# Mutating an antibody against a clostridial acyl carrier protein

A serine in an Asp-Ser-Leu motif marks this site on the target, an acyl carrier protein from Clostridia. In this family, that serine normally bears the phosphopantetheine arm that holds acyl chains.

The binder is an antibody Fv with a heavy chain (HC) and a light chain (LC), each numbered sequentially from its first residue. All structures and binding effects here, however believable, are computed and have not been measured.

Target sequence: MVGIKGVIQLPESIFAKIKPVLEEQFIFEGELTLKTRFLEDLGADSLDIVQLLSDLEDMFDIKMPPEDLVNIQTVGDIVDYIARHTSPAQ

Starting binder: VH: QVQLQESGPGLVKPSETLSVTCTVSGGSVSSSLYIWGWIRQPPGKGLEWIGSIDHSRSTNYNPSLKSRVTISVDTSKNQFSLKLSSVTAADTAVYYCARAINYGVLFGVPIVLLFFDHWGQGTLVTVSS VL: DIQMTQSPSTLSASVGDSVTITCRASQSVFKQVAWYQQKPGKAPKLLIYKASRLESGVPSRFSGSGSGTEFTLTISSLQPDDFATYYCQQYLFLPPTFGQGTKLEIK

Predicted complex (target, then binder):
Amino acid sequence: MVGIKGVIQLPESIFAKIKPVLEEQFIFEGELTLKTRFLEDLGADSLDIVQLLSDLEDMFDIKMPPEDLVNIQTVGDIVDYIARHTSPAQ
Amino acid sequence: QVQLQESGPGLVKPSETLSVTCTVSGGSVSSSLYIWGWIRQPPGKGLEWIGSIDHSRSTNYNPSLKSRVTISVDTSKNQFSLKLSSVTAADTAVYYCARAINYGVLFGVPIVLLFFDHWGQGTLVTVSS
Amino acid sequence: DIQMTQSPSTLSASVGDSVTITCRASQSVFKQVAWYQQKPGKAPKLLIYKASRLESGVPSRFSGSGSGTEFTLTISSLQPDDFATYYCQQYLFLPPTFGQGTKLEIK
């Protein structure tokens, strides 16, 4: 396992990488946390989500097909998804 | 493996309604995973999206055609259909049906991204007196 | 509507050449661009989506790049089967819109 795909990524490490991306993309009050909701807290619209998904796929070299994402609503949900898709199979 | 097949009238008189039907095989028109679209191509020219319909019968239409377009689904026949009213010679084209991924609601936000991964063979419809 | 402008309109090349087709959007479409191949009498075939992602079953000699308003399709080591018309399409905004096409002809 070589390169980005070969590195086991812990949830805290994933959040640390995502946090600056979200801070650049959104203007929001308070501190970004794993419980932050994309629609209700960040005011995301469809363009925001499309841009974010594209950035995350590139950053972590993963695929994020829509059928995998139907229940994602918070930053923590995204972190968990990425952790599952960048970790070796148990 | 999904396959799409158009059937249409070949010839339609000006001012009448053009009707084309797409039969889906190897998959279901009722699947929530996909959106079903119509695209046309005048002979020797480029492609124009007409509209799309999903499993809940939600439609999107090209604003340039919206007043004349109806797209519908017949789940018992596994088909979806296009009707274009008040046609003129400018509506002469090959009509394609096609499939796109339904992004649905992601992160609490409705997402519509229409690019087409499967296409029918197309059917020529000529508008002439 | 977002206008997609392709260049060149026609491109002549030989088997074994590498070619680049350019597509420009009238406003940013981020990476939401698809490329299609169309042969005479046939439906378009999806080659690339999200500017650079290869559709399953498409040969690796096809590649795409770009973001924002400028996008390219590159075909390396042209094969006889590659002589066709190519269309770009944006799909970030409704209505999705296509470029006018680039006809790739054998020299």

Each step mutates the best design so far and is compared with it.

## Step 1: tyrosine in place of HC Phe115

Suppose this tyrosine were present. Would the antibody become a poorer binder?

Prediction: No, a better one. Neither ring makes steady target contact from this CDR-H3 position, and elsewhere LC Arg53 loses its salt bridge to target Glu57. The contacts do not explain the gain. HC Tyr115 is carried forward.

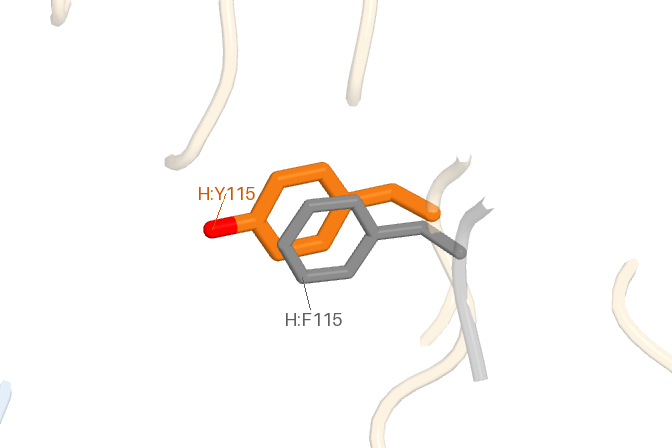
Tyrosine (orange, new) in place of HC Phe115 (gray, old), with no target residues (blue in the close-ups) near enough to draw. Throughout, dashed lines are the polar contacts of just the one model drawn; a bond that most other predictions lack is treated as absent in the text.

## Step 2: threonine in place of LC Leu92

Does this mutation make the binder less effective?

Prediction: Yes, far less effective. In CDR-L3, the leucine packs against target Leu47 and Val50; with threonine, the complex cannot be modelled reliably. A shorter, more polar side chain probably covers this hydrophobic pair poorly. Leucine stays.

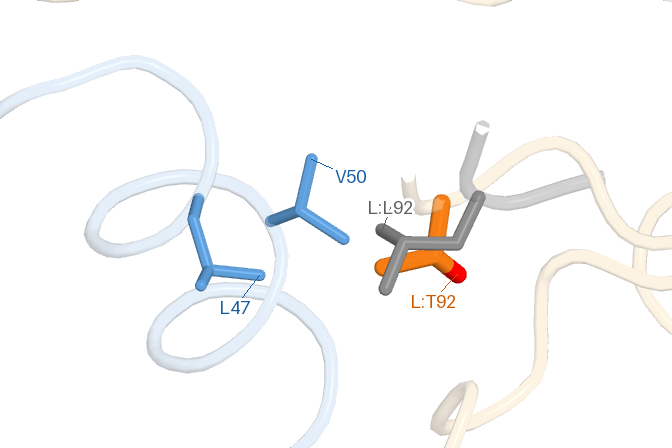
Threonine in place of LC Leu92, beside target Leu47 and Val50.

## Step 3: histidine in place of HC Asn102, aspartate in place of HC Tyr103

Does this variant bind more strongly than the best design so far?

Prediction: No, far more weakly. In CDR-H3, Asn102 only grazes target Pro66, while Tyr103 rests against it. The variant has no dependable bound arrangement. Trading an aromatic ring for a charge beside proline may be costly, but the two mutations cannot be separated. Both are dropped.

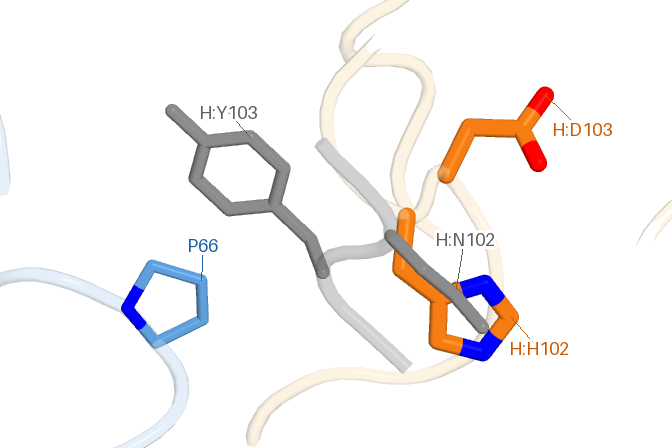
Histidine in place of HC Asn102 and aspartate in place of HC Tyr103, overlaid on the earlier design's pose near target Pro66.

## Step 4: arginine in place of HC Ser32

How does this mutation affect the bound state?

Prediction: Its stability is about the same. Neither side chain keeps contact with the target from this CDR-H1 position, so the added charge apparently finds no partner. Serine stays.

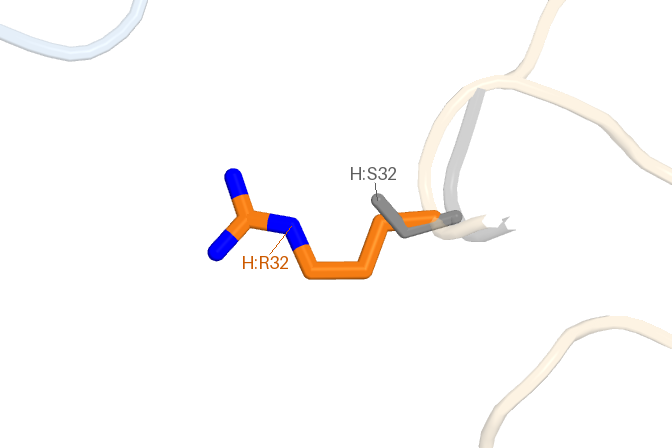
Arginine in place of HC Ser32, with no target residue close enough to show.

## Step 5: tyrosine in place of HC Leu113

What's the verdict on this mutation?

Prediction: Very unfavourable, with much weaker binding. This CDR-H3 leucine lies against target Val50, and the tyrosine variant's placement is uncertain. The larger, rigid ring may not fit where several binder side chains gather around one valine. Leucine stays.

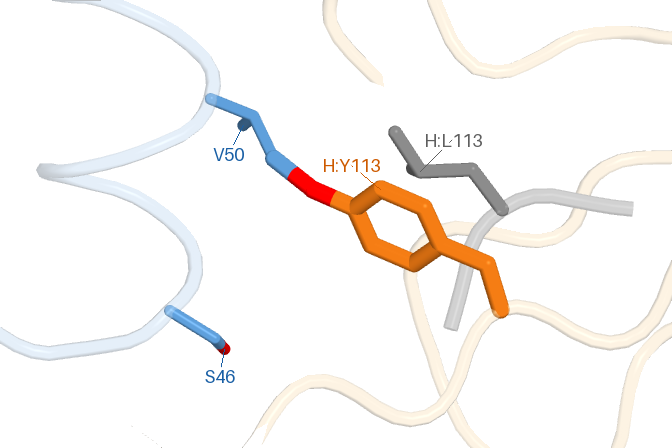
Tyrosine in place of HC Leu113, near target Ser46 and Val50.

## Step 6: leucine in place of both HC Phe107 and HC Ile111

How does binding shift, if at all, with this variant?

Prediction: It shifts sharply downward. From CDR-H3, Phe107 nestles among target Phe38, Ile49, Leu53, Ile72 and Ile78, while Ile111 covers Ser46, Ile49 and Val50. No trustworthy complex emerges with the leucines. One may underfill the hydrophobic pocket, or the other may branch in the wrong place. Neither is kept.

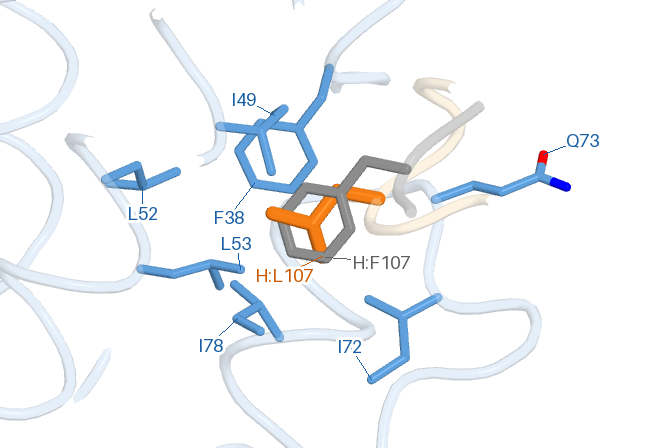
Leucine in place of HC Phe107, among target residues including Phe38, Ile49, Leu53, Ile72 and Ile78.

## Step 7: arginine in place of HC Leu33, glycine in place of HC Val109

Suppose both mutations were present. Would binding be poorer?

Prediction: Yes, much poorer. Leu33 in CDR-H1 just brushes target Glu67, and Val109 in CDR-H3 sits against target Asp45, Ser46 and Ile49. The variant cannot be positioned with confidence. Glycine removes a side chain and could loosen the loop, though arginine may also contribute. Both are dropped.

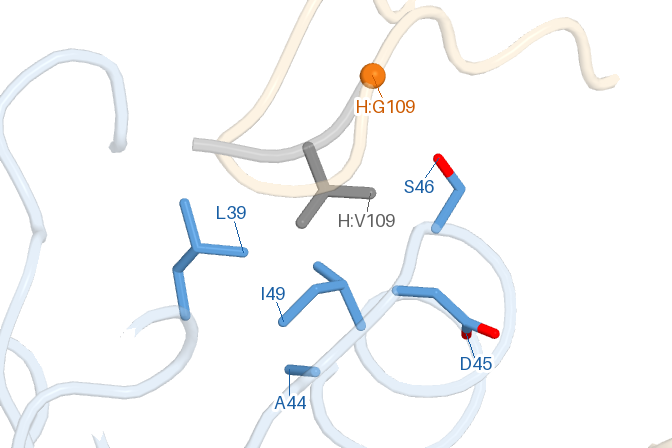
Glycine in place of HC Val109, near target Asp45, Ser46 and Ile49.

## Step 8: methionine in place of LC Gln32

Does this mutation make the binder less effective?

Prediction: No, more effective. Both side chains reach from CDR-L1 to target Val50. Methionine offers similar length without the polar amide, which probably suits a neighbour whose side chain cannot form hydrogen bonds. LC Met32 joins HC Tyr115 in the best design so far.

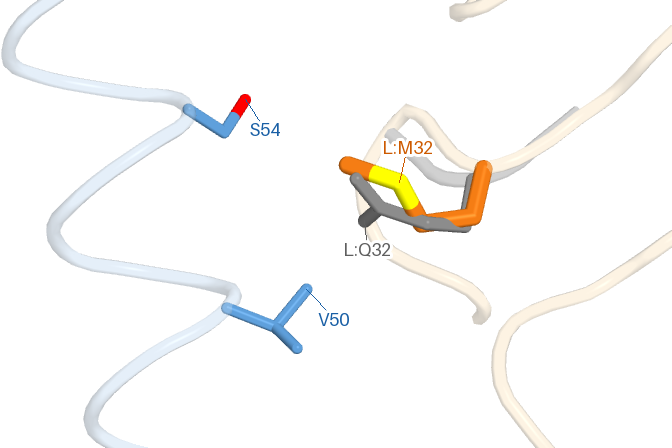
Methionine in place of LC Gln32, beside target Val50 and Ser54.

## Step 9: leucine in place of HC Ile111, arginine in place of LC Phe30

Is this variant a stronger binder than the best design so far?

Prediction: No, a far weaker one. Ile111 spans target Ser46, Ile49 and Val50, and Phe30 in CDR-L1 leans on target Gln51. After mutation, the binding geometry is unresolved. Leucine at HC position 111 also features in step 6, which makes it suspect, but it is never tested alone. Neither mutation is kept.

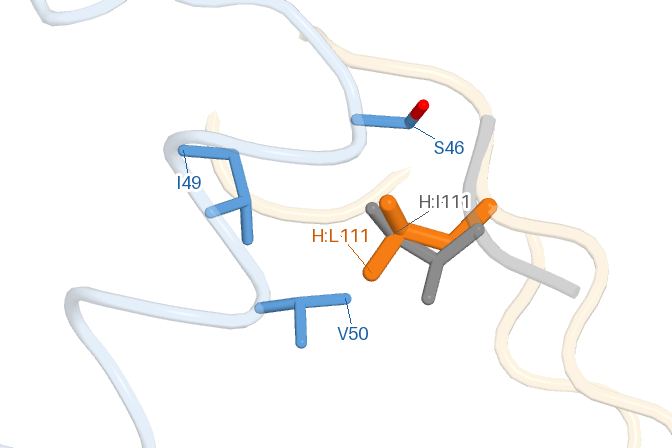
Leucine in place of HC Ile111, beside target Ser46, Ile49 and Val50.

## Step 10: arginine in place of HC Pro110, valine in place of HC Ile111

What do these mutations do to the bound state?

Prediction: They destabilise it. Arginine, like proline, only skims target Ser46. The shorter valine retains target Ile49 but loses Ser46 and Val50. Reduced packing is a plausible cause, as is the loss of proline's restraint on CDR-H3. Both are dropped.

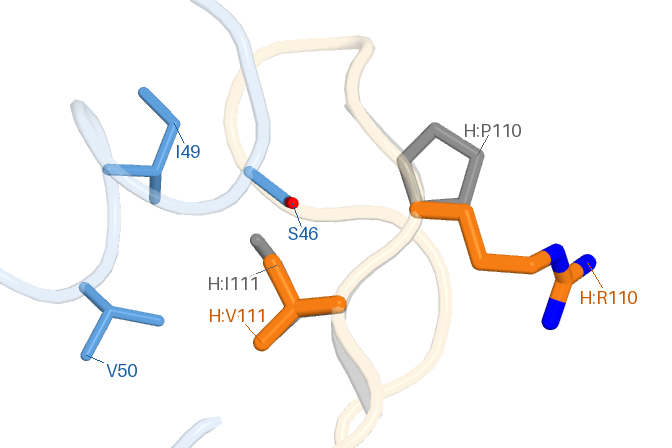
Arginine in place of HC Pro110 and valine in place of HC Ile111, near target Ser46, Ile49 and Val50.

## Step 11: tyrosine in place of LC Arg53

What's the verdict on this mutation?

Prediction: Unfavourable, with weaker binding. This CDR-L2 arginine forms a salt bridge with target Asp58. Tyrosine instead lies against target Lys63, which seems insufficient to replace the charge pairing. Arginine stays.

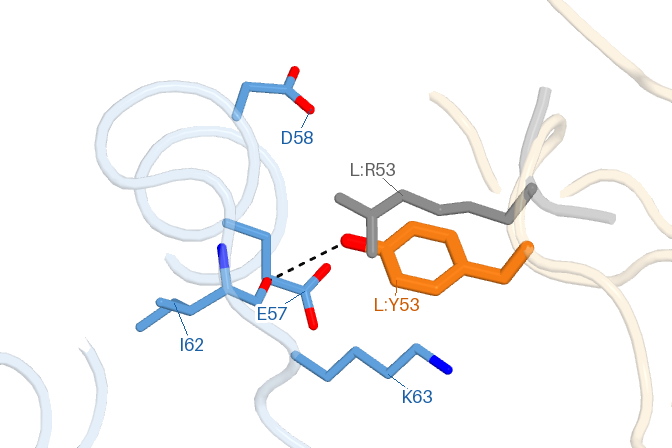
Tyrosine in place of LC Arg53, near target Glu57, Asp58, Ile62 and Lys63.

## Step 12: threonine in place of HC Ile35, leucine in place of LC Phe30

Which way, if any, does binding shift with this variant?

Prediction: It shifts upward. HC position 35, in CDR-H1, has no lasting target contact before or after. Leucine preserves the packing on target Gln51, so an aromatic ring appears unnecessary there, while LC Phe93 loses contact with target Leu47. These contacts leave the gain unexplained, and neither mutation can be credited alone. Both are carried forward.

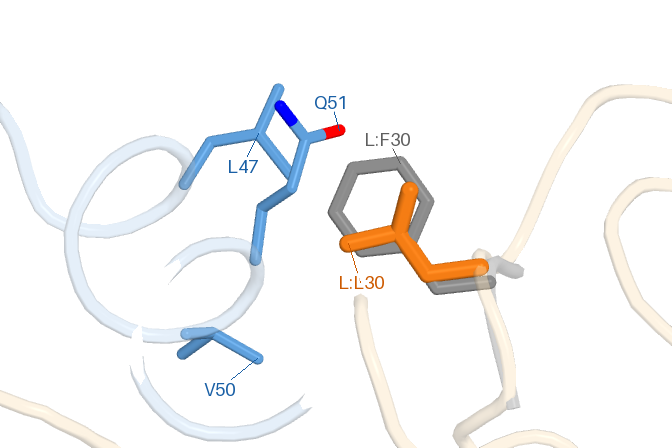
Leucine in place of LC Phe30, beside target Leu47, Val50 and Gln51.

## Step 13: arginine in place of HC Tyr103

Suppose this arginine were present. Would the antibody bind more poorly?

Prediction: Yes, far more poorly. Tyrosine covers target Pro66, whereas the arginine variant has no reliable placement. Together with step 3, this suggests that the proline is better matched by a ring than by a charge of either sign. Tyrosine stays.

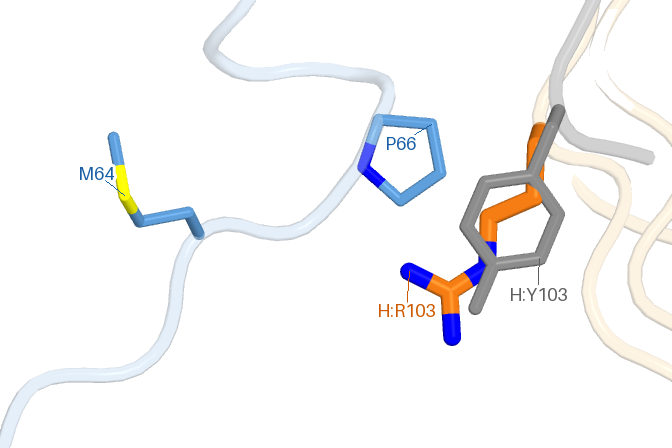
Arginine in place of HC Tyr103, near target Met64 and Pro66.

## Step 14: isoleucine in place of HC Leu106, threonine in place of LC Lys50

Do these mutations make the binder less effective?

Prediction: Yes, much less effective. In CDR-H3, isoleucine keeps leucine's contacts with target Pro66 and Leu69 and adds Ile49. In CDR-L2, Lys50 packs on target Ser54, hydrogen-bonds to its backbone and forms salt bridges with Glu57 and Asp58; threonine maintains none of these. That loss is the likelier cause, although it is not isolated. Both are dropped.

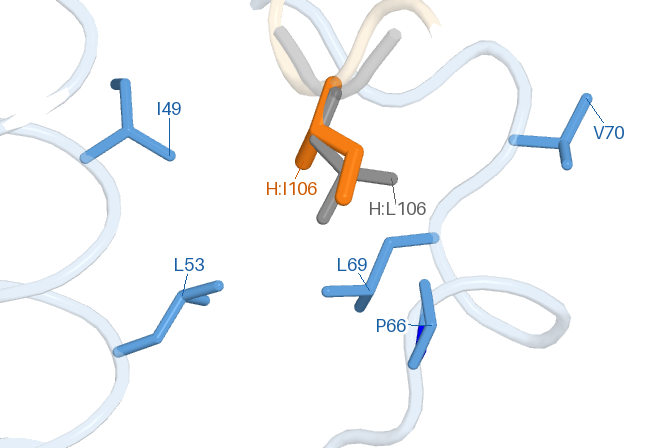
Isoleucine in place of HC Leu106, near target Ile49, Leu53, Pro66, Leu69 and Val70.

## Step 15: tyrosine in place of LC Arg53

With HC Thr35 and LC Leu30 now present, does this variant bind more strongly than the best design so far?

Prediction: No, more weakly. Here arginine forms a salt bridge with target Asp58 and a hydrogen bond to the backbone of target Ile62. Tyrosine offers only a hydrogen bond to Asp58. As in step 11, a neutral side chain seems a poorer partner for this acidic patch. Arginine stays.

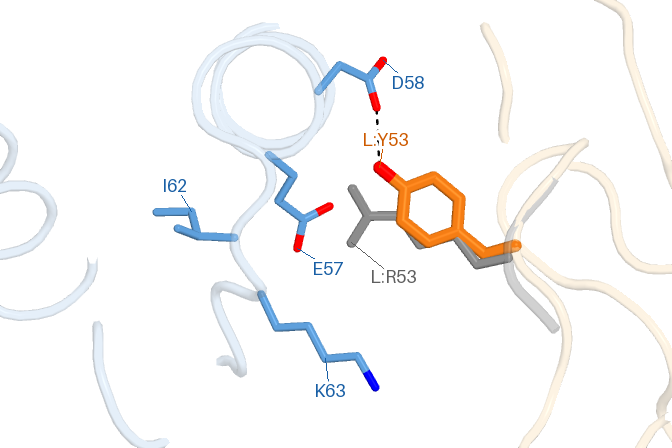
Tyrosine in place of LC Arg53, with target Glu57, Asp58, Ile62 and Lys63.

## The resulting design

The best design overall comes from step 12 and carries HC Thr35, HC Tyr115, LC Leu30 and LC Met32. It is predicted to bind far better than the starting antibody, with a confidently modelled interface.

Final binder: VH: QVQLQESGPGLVKPSETLSVTCTVSGGSVSSSLYTWGWIRQPPGKGLEWIGSIDHSRSTNYNPSLKSRVTISVDTSKNQFSLKLSSVTAADTAVYYCARAINYGVLFGVPIVLLYFDHWGQGTLVTVSS VL: DIQMTQSPSTLSASVGDSVTITCRASQSVLKMVAWYQQKPGKAPKLLIYKASRLESGVPSRFSGSGSGTEFTLTISSLQPDDFATYYCQQYLFLPPTFGQGTKLEIK

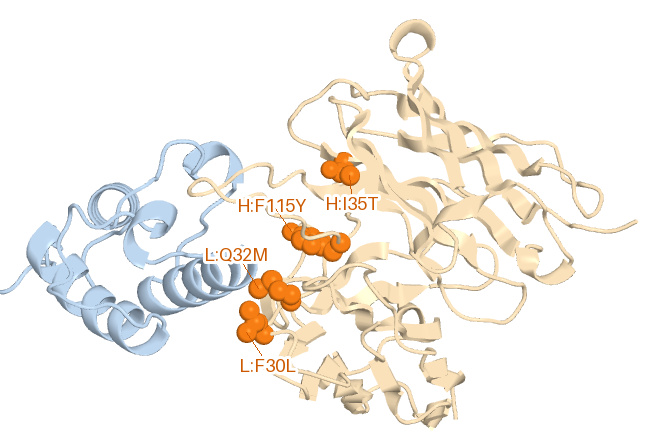
The whole final complex, with the target pale blue, the binder pale orange and the mutated side chains as orange spheres.

## What this target wants from a binder

The predictions favor closely fitting nonpolar side chains over the target's hydrophobic helical surface. HC Phe107 occupies the pocket, with HC Val109 and Ile111 near target Ser46 and Ile49, though all three are tested only in paired mutations. Target Val50 appears to suit aliphatic or methionine side chains, as at HC Leu113, LC Leu92 and LC Met32. Target Pro66 is covered by HC Ile101, Leu106 and the ring of Tyr103.

At the acidic edge formed by target Glu57 and Asp58, the predictions favor long, positively charged side chains: LC Arg53 and probably LC Lys50, alongside the untested LC Lys31.

They disfavor a charge at HC position 103, a bulky ring at HC position 113, a small polar residue at LC position 92, and giving up the salt bridges. Positions without steady target contact also deserve attention, since HC Tyr115 improves predicted binding from just such a place.